# Side-chain preferences of a minibinder for a DUF2787 domain-containing protein

The surface that this minibinder covers on its target, a DUF2787 domain-containing protein from Vibrionales, is formed by one face of a helix, the neighbouring strands and several loops. It mixes aromatic and aliphatic side chains with polar and charged groups.

Target sequence: MSINTPVKTLFSKCSLPISVKLQTALLKHINTQSNQSGNHFTLNFRDTTYSAEAGGYHPVEIALQKDSAERWSIIYITDFAYMGNYYPELERSVDFDIGNNMAFFTGVGWQAIDAYGVNDFYKIWESNFLSYLDMESYDQIEVSS

The 63-residue binder meets this surface with two helices and the loop between them.

Starting binder sequence: MRTKEEEERSLREFLRTIAELLRNSGKDFTVEELLELYRKIMGIDEPPVISEELMEELERIKR

Structure prediction before any mutation:
Amino acid sequence: MSINTPVKTLFSKCSLPISVKLQTALLKHINTQSNQSGNHFTLNFRDTTYSAEAGGYHPVEIALQKDSAERWSIIYITDFAYMGNYYPELERSVDFDIGNNMAFFTGVGWQAIDAYGVNDFYKIWESNFLSYLDMESYDQIEVSS
Amino acid sequence: MRTKEEEERSLREFLRTIAELLRNSGKDFTVEELLELYRKIMGIDEPPVISEELMEELERIKR
């Protein structure tokens, strides 16, 4: 039997049911793509063919911070979509703003992150995002700090 | 104060956007499930009722 340090123990607790699969994927991209100097990282997941006309996979931005105890926290997870009939613009469609304990949903607005239903929606959103990662739907994944 | 028209517009925006977000995953979801999510997040007692036209639009998005 091998003993592994679970990725979950590398992350601070939060109210959203963030999966180990997501945590693992985020750290993999940070460790392989960035120059690693610093404690704040932003990951941008892009389908460069996404447009208002053609559709496609929504851009996603995820921010992480490492504290002085070497623990990671996800600060926000933001999904964007083109909105507008005449001059579509890329706007926030869903935002899990963990750092401020708020969640945004287009058509609804900002809610407390622990509001009823937010965790259920998060599970659906995360499962969907991870499926898109598995399908290699994002042709550009950029890590910055 | 929100009017009934404003509430309908808000609901339509949520449903269209979330259906579009989820449609490429290959997972089945129903309009009823999206309505229940909206109900929970908005903190209202009853699921909203939507027009036949909006239902047809959402079914087109799901395909």
């Amino acid at each position: 039997m091998s003993i592994n340090t679970p990725v979950k123990t590398l992350f601070s607790k939060c109210s959203l049911p963030i999966s180990v699969k997501l945590q693992t994927a985020l750290l993999k991209h940070i460790n392989t793509q960035s120059n690693q100097s610093g404690n704040h990282f932003t990951l941008n997941f892009r389908d460069t063919t996404y447009s208002a006309e053609a559709g496609g996979y929504h851009p996603v931005e995820i921010a992480l911070q490492k504290d002085s105890a070497e623990r990671w926290s996800i600060i926000y997870i933001t999904d964007f979509a083109y909105m507008g009939n005449y001059y579509p613009e890329l706007e926030r469609s869903v935002d899990f703003d963990i750092g401020n304990n708020m969640a945004f949903f287009t058509g609804v607005g900002w809610q407390a992150i622990d509001a009823y239903g937010v965790n259920d929606f998060y599970k659906i959103w995360e499962s969907n995002f991870l499926s898109y990662l598995d399908m290699e739907s994002y042709d550009q994944i950029e890590v910055s700090s | 104060m929100r009017t009934k028209e404003e509430e309908e517009r808000s609901l339509r925006e949520f449903l269209r956007t979330i259906a579009e977000l989820l449609r490429n995953s290959g997972k089945d979801f129903t309009v009823e499930e999206l309505l229940e999510l909206y109900r929970k997040i908005m903190g209202i007692d009853e699921p909203p009722v939507i027009s036949e036209e909006l239902m047809e639009e959402l079914e087109r998005i799901k395909r």

All structures and binding outcomes described here are computational predictions, and none is an experimental measurement. Each trial makes one mutation in the best design so far and is compared with that design.

## The two helices and their connecting loop

Trial 1 mutates E to Y at position 13, in the binder's first helix, where the glutamate hydrogen-bonds to target T106 and rests against T106 and G107. The variant is far inferior by the score. The tyrosine only grazes target G84 and T106, and binder N24 loses a backbone hydrogen bond to target Y132. A bulky ring probably fits poorly beside this target loop.

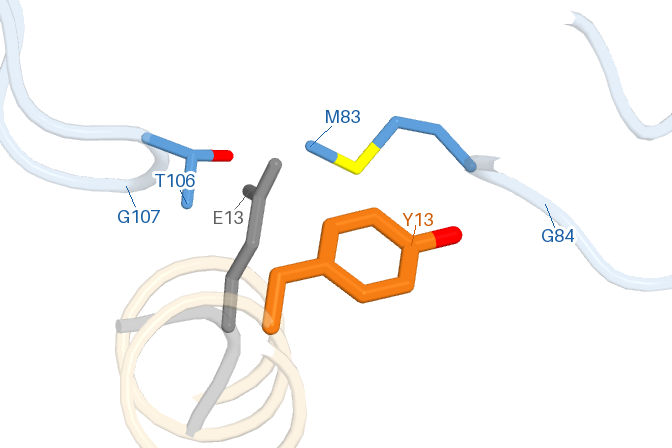
E to Y at position 13, with the old side chain in gray, the new one in orange, and target M83, G84, T106 and G107 in blue. Dashes in these pictures mark polar contacts in a single prediction; the text counts only contacts that most of the models share.

Trial 2 replaces the same partner of target T106 and G107, changing E to F at position 13. By the score, this design is far inferior. The model cannot place the binder reliably, so no new contacts can be read, but the result again suggests that an aromatic ring is unsuitable here.

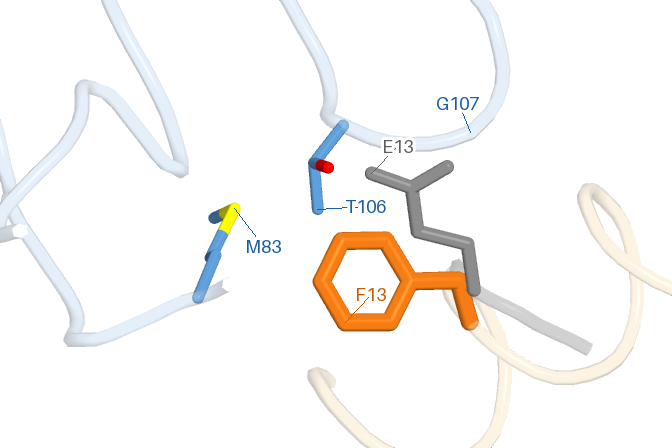
E to F at position 13, with target M83, T106 and G107.

In the second helix, binder K40 forms a salt bridge with target D120 and lies along Y116 and G117. Trial 3, K to L at position 40, is inferior by a wide margin and yields no dependable binding pose. Leucine cannot pair with a carboxylate, so loss of the charge is a plausible cause.

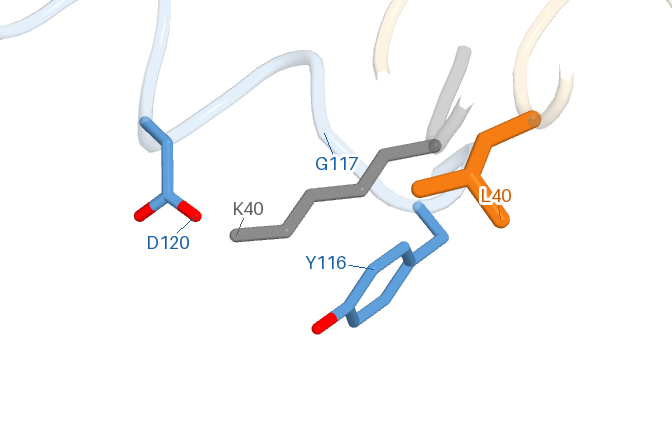
K to L at position 40, beside target Y116, G117 and D120.

Trial 4 changes Y to N at position 38, where the binder's ring leans on target V108. The score marks the variant as far inferior. Asparagine keeps no stable contact with the target, and although binder S25 gains contact with target N128, the backbone bond from binder N24 to target Y132 disappears. The short polar side chain seems unable to cover the valine.

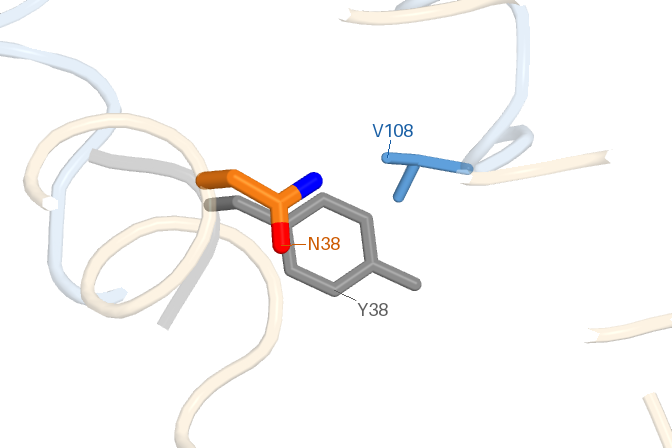
Y to N at position 38, with target V108.

In the connecting loop, binder S25 touches target Y132 and shares a backbone hydrogen bond with it. Trial 5 mutates S to A at position 25, and the result is far inferior by the score. Alanine contacts target N128 and Y132 without that bond. Binder N24 gains a bond to the backbone of target G56, while binder E13 and L21 part from target T106 and D79, respectively. These scattered changes suggest a shift in how the binder sits.

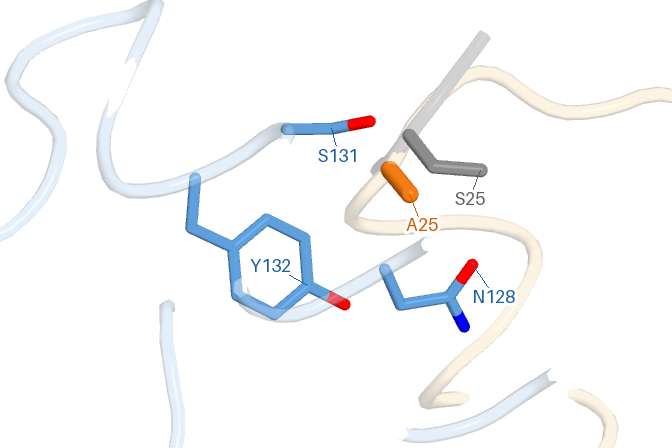
S to A at position 25, near target N128, S131 and Y132.

Trial 6 changes Y to F at position 38, removing the hydroxyl from the ring that covers target V108. The variant is inferior. Phenylalanine still meets V108, and binder N24 gains a bond to target G56, but binder E13 loses packing against target T106, and binder L21 loses its contacts with target D79 and N128. Given the larger penalty for asparagine, both ring and hydroxyl appear useful, although no direct contact explains the hydroxyl's role.

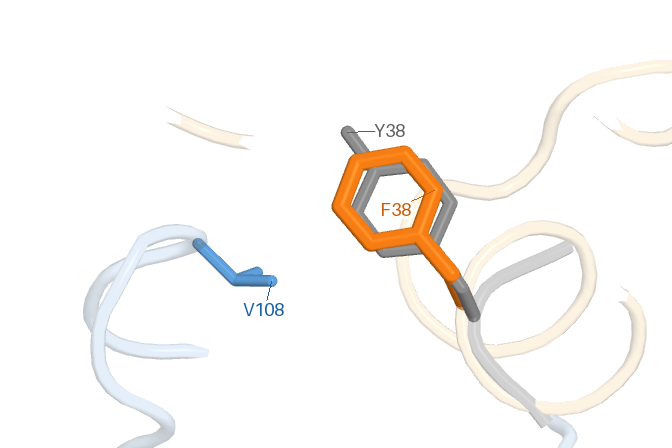
Y to F at position 38, with target V108.

Binder I18, in the first helix, sits against target F121. Trial 7 shortens it, I to V at position 18, and proves inferior by the score. Valine still reaches F121, but the hydrogen bonds from binder E13 to target T106 and from binder N24 to target Y132 are lost. The smaller side chain may underfill its site and let the helix settle differently.

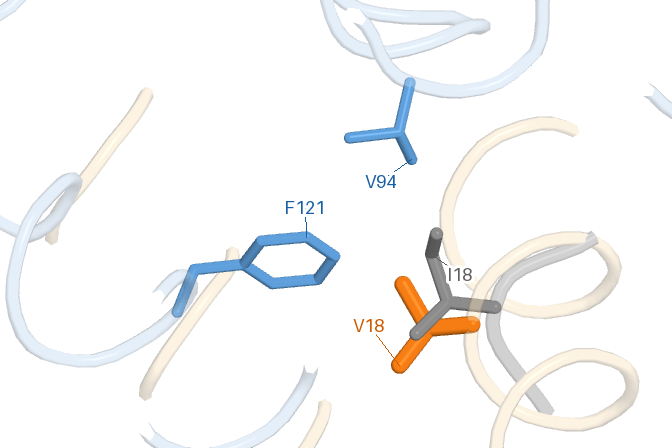
I to V at position 18, near target V94 and F121.

Trial 8 mutates M to F at position 42, another second-helix contact with target V108. The outcome is far inferior, even though the ring touches both target G107 and V108 and binder E20 gains a hydrogen bond to target H58. Binder L37 loses contact with target D120, so the rigid ring may displace the helix where flexible methionine fits. The starting design remains the best so far.

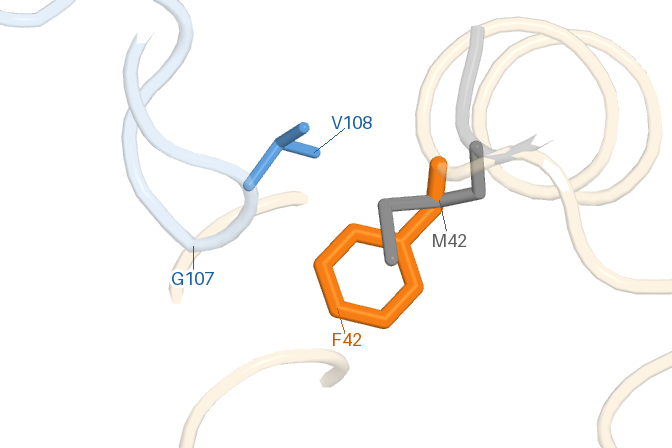
M to F at position 42, beside target G107 and V108.

## Around target H58 and the target helix

Binder E20, in the first helix, makes only glancing contact with target H58. Trial 9 changes E to D at position 20. The variant is superior by the score, and D20 is carried forward. Aspartate hydrogen-bonds to H58, although binder S25 loses its packing against target Y132. The shorter side chain probably holds its carboxylate at the histidine with less flexibility to give up.

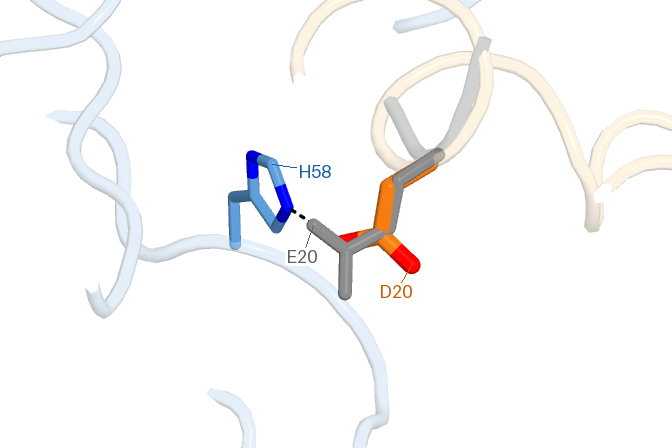
E to D at position 20, with target H58.

Trial 10 replaces this hydrogen-bond partner of target H58, mutating D to Y at position 20. The design is inferior to the best so far. Tyrosine merely brushes the histidine, and renewed packing of binder S25 against target Y132 does not compensate. The site appears to prefer a compact hydrogen-bond acceptor.

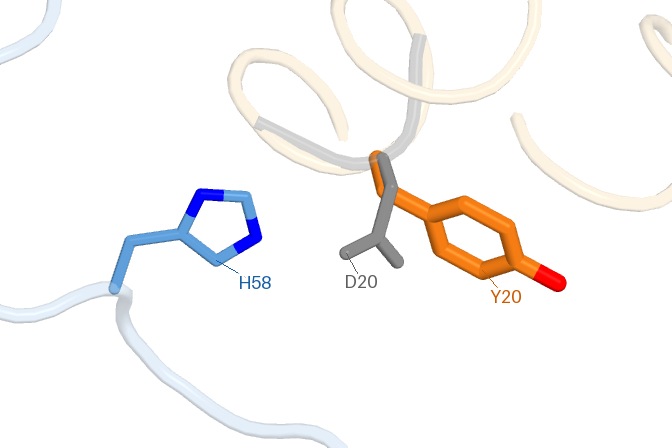
D to Y at position 20, with target H58.

Binder K27, in the loop, hydrogen-bonds to target S127. Trial 11 reverses its charge, K to D at position 27. The two designs are comparable by the score, and lysine stays. Aspartate scarcely reaches S127, which suggests that neither this bond nor the positive charge contributes much.

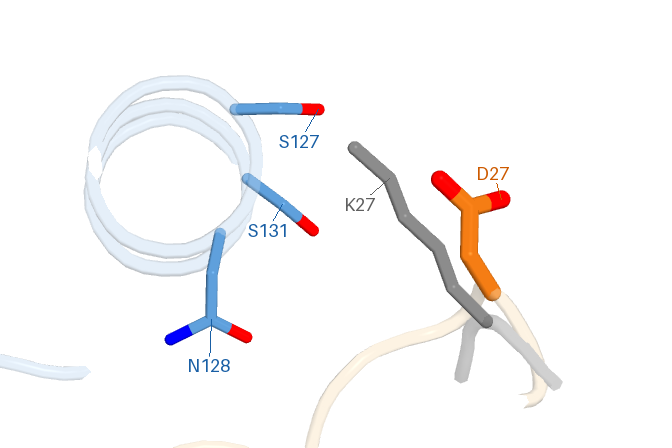
K to D at position 27, near target S127, N128 and S131.

Trial 12 mutates L to M at position 21, in the first helix. The leucine nestles among target H58, D79 and W125, with backbone hydrogen bonds to N128 and Y132. By the score the variant is superior, and it becomes the best design so far. Methionine keeps all these contacts and adds target V94, while binder I41 loses touch with target Q111. The longer, unbranched chain probably reaches nonpolar surface that leucine cannot.

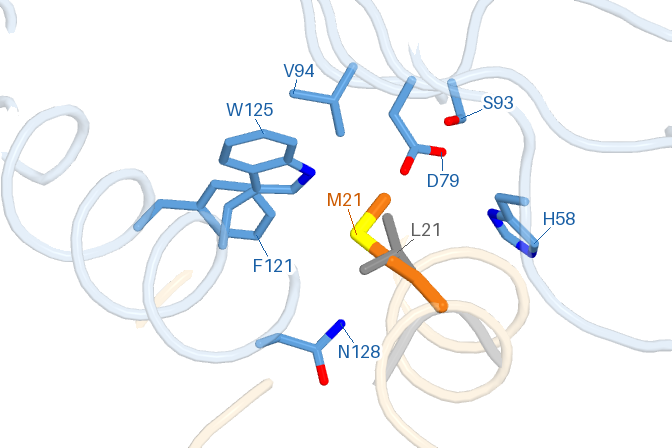
L to M at position 21, among target H58, D79, V94, W125 and N128.

In this design, binder S25 again rests against target Y132 and retains its backbone bond. Trial 13, S to G at position 25, leaves the score essentially unchanged and is not adopted. Glycine preserves the bond, although binder M21 and K27 lose contacts with target W125 and S127, respectively. Since the alanine variant lacks this bond, backbone geometry may matter more here than the serine hydroxyl.

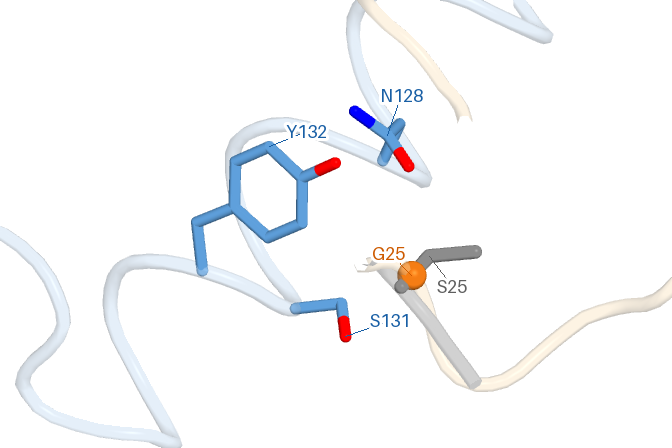
S to G at position 25, near target N128, S131 and Y132.

## The helices around target F105, V108 and F121

Trial 14 changes F to Q at position 14, where the first-helix ring lies against target F105 and V108. The variant is far inferior by the score. Its placement on the target is too uncertain to interpret, but a polar amide is probably a poor substitute for a ring on this hydrophobic patch.

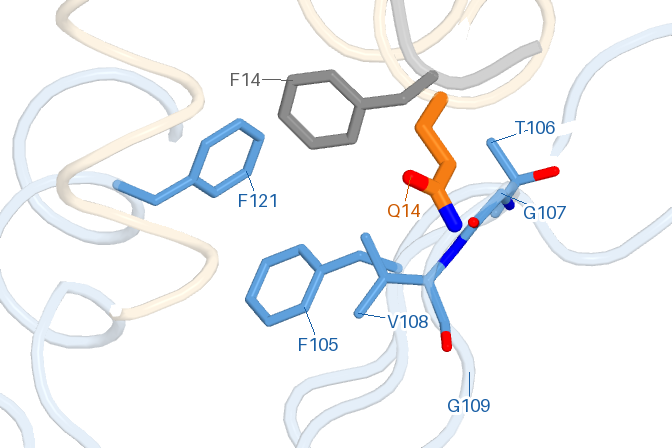
F to Q at position 14, with the variant overlaid on the earlier design's pose beside target F105, V108 and F121.

Binder I41, in the second helix, contacts target F105, V108, G117 and F121. Trial 15 mutates I to L at position 41. The result is superior, and L41 joins D20 and M21 in the best design so far. Leucine trades target F121 for V118 and gains a backbone hydrogen bond to target Q111, while binder F14 loses contact with target F105. Moving the branch point away from the backbone may let the helix seat more comfortably.

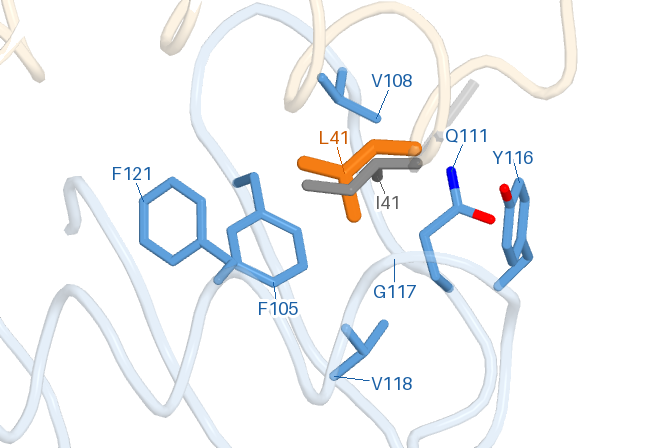
I to L at position 41, among target F105, V108, Q111, G117, V118 and F121.

Trial 16 enlarges a binder contact with target F121, changing I to F at position 18. This design is inferior by the score. The ring keeps F121 and adds target S93 and V94, but neighbouring contacts rearrange: some form, while binder E13 loses its bond to target T106 and binder M21 leaves target D79. With valine also inferior, the site seems matched to the size of isoleucine.

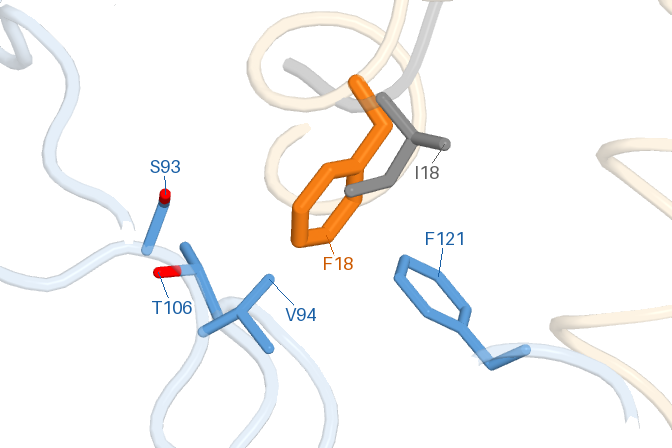
I to F at position 18, near target S93, V94, T106 and F121.

Trial 17 mutates E to A at position 13, removing the side chain that touches and hydrogen-bonds to target T106. The score is about level, and glutamate is retained. Alanine has little contact with T106, so the bond appears dispensable in this design. The earlier penalties for tyrosine and phenylalanine therefore more likely reflect their bulk.

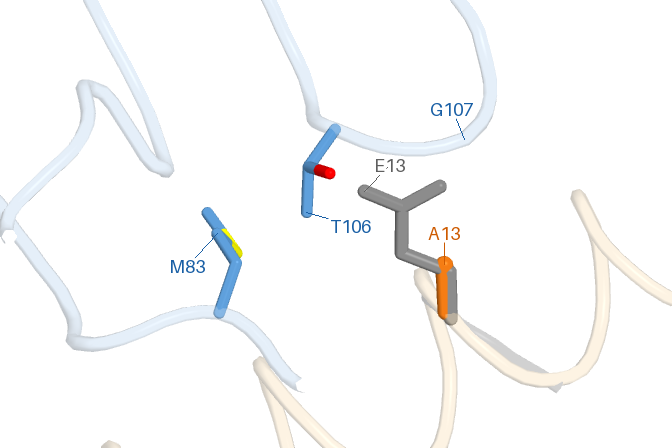
E to A at position 13, with target M83, T106 and G107.

Trial 18 changes L to K at position 35, a second-helix site with no persistent target contact. The variant is on a par with the best design so far and is not kept. Lysine likewise stays clear of the target, which probably explains the tolerance.

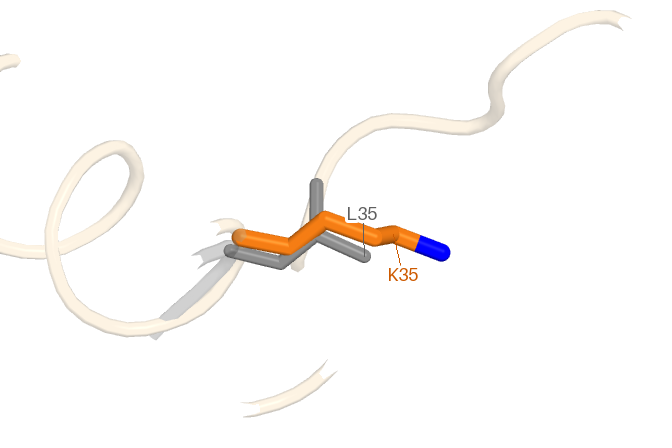
L to K at position 35, with no target residue near enough to be shown.

## The interface as a whole

The best design overall combines E to D at position 20, L to M at position 21 and I to L at position 41. It is far superior to the starting design by the score, and its interface is predicted with confidence.

Final binder sequence: MRTKEEEERSLREFLRTIADMLRNSGKDFTVEELLELYRKLMGIDEPPVISEELMEELERIKR

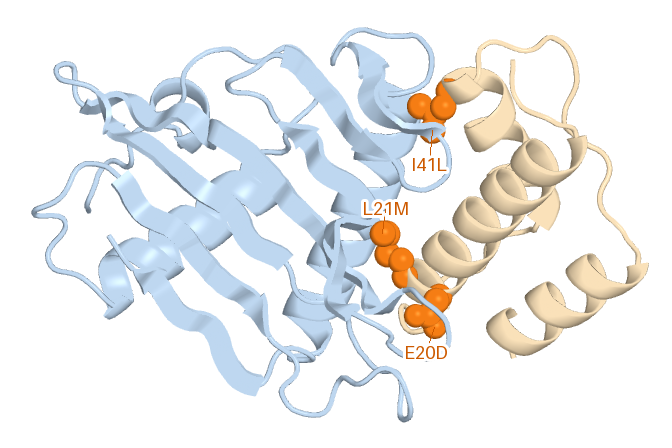
The final complex, with the target in pale blue, the binder in pale orange and the side chains that differ from the start as orange spheres.

The predictions favor a binder with a closely fitted hydrophobic centre. On the first helix, this means phenylalanine at position 14 against target V108 and F121, isoleucine at 18 against F121, and a flexible methionine at 21 reaching V94 and W125. On the second, it means leucine at 41 against target F105, V108 and V118, with tyrosine at 38 and methionine at 42 also covering V108.

Around this centre, the favored polar features are a short acidic side chain at binder position 20 for target H58, a lysine at 40 for target D120, and serine or glycine at 25 to preserve the backbone bond to target Y132. Binder positions 27 and 35 tolerate the charge changes tried, and 13 accepts alanine. The predictions argue against aromatic rings at 13, 18, 20 and 42, amides at 14 and 38, valine at 18, alanine at 25, leucine at 40 and removal of the hydroxyl at 38. All three gains come from modest changes in length or branching that preserve the chemical character of the side chain.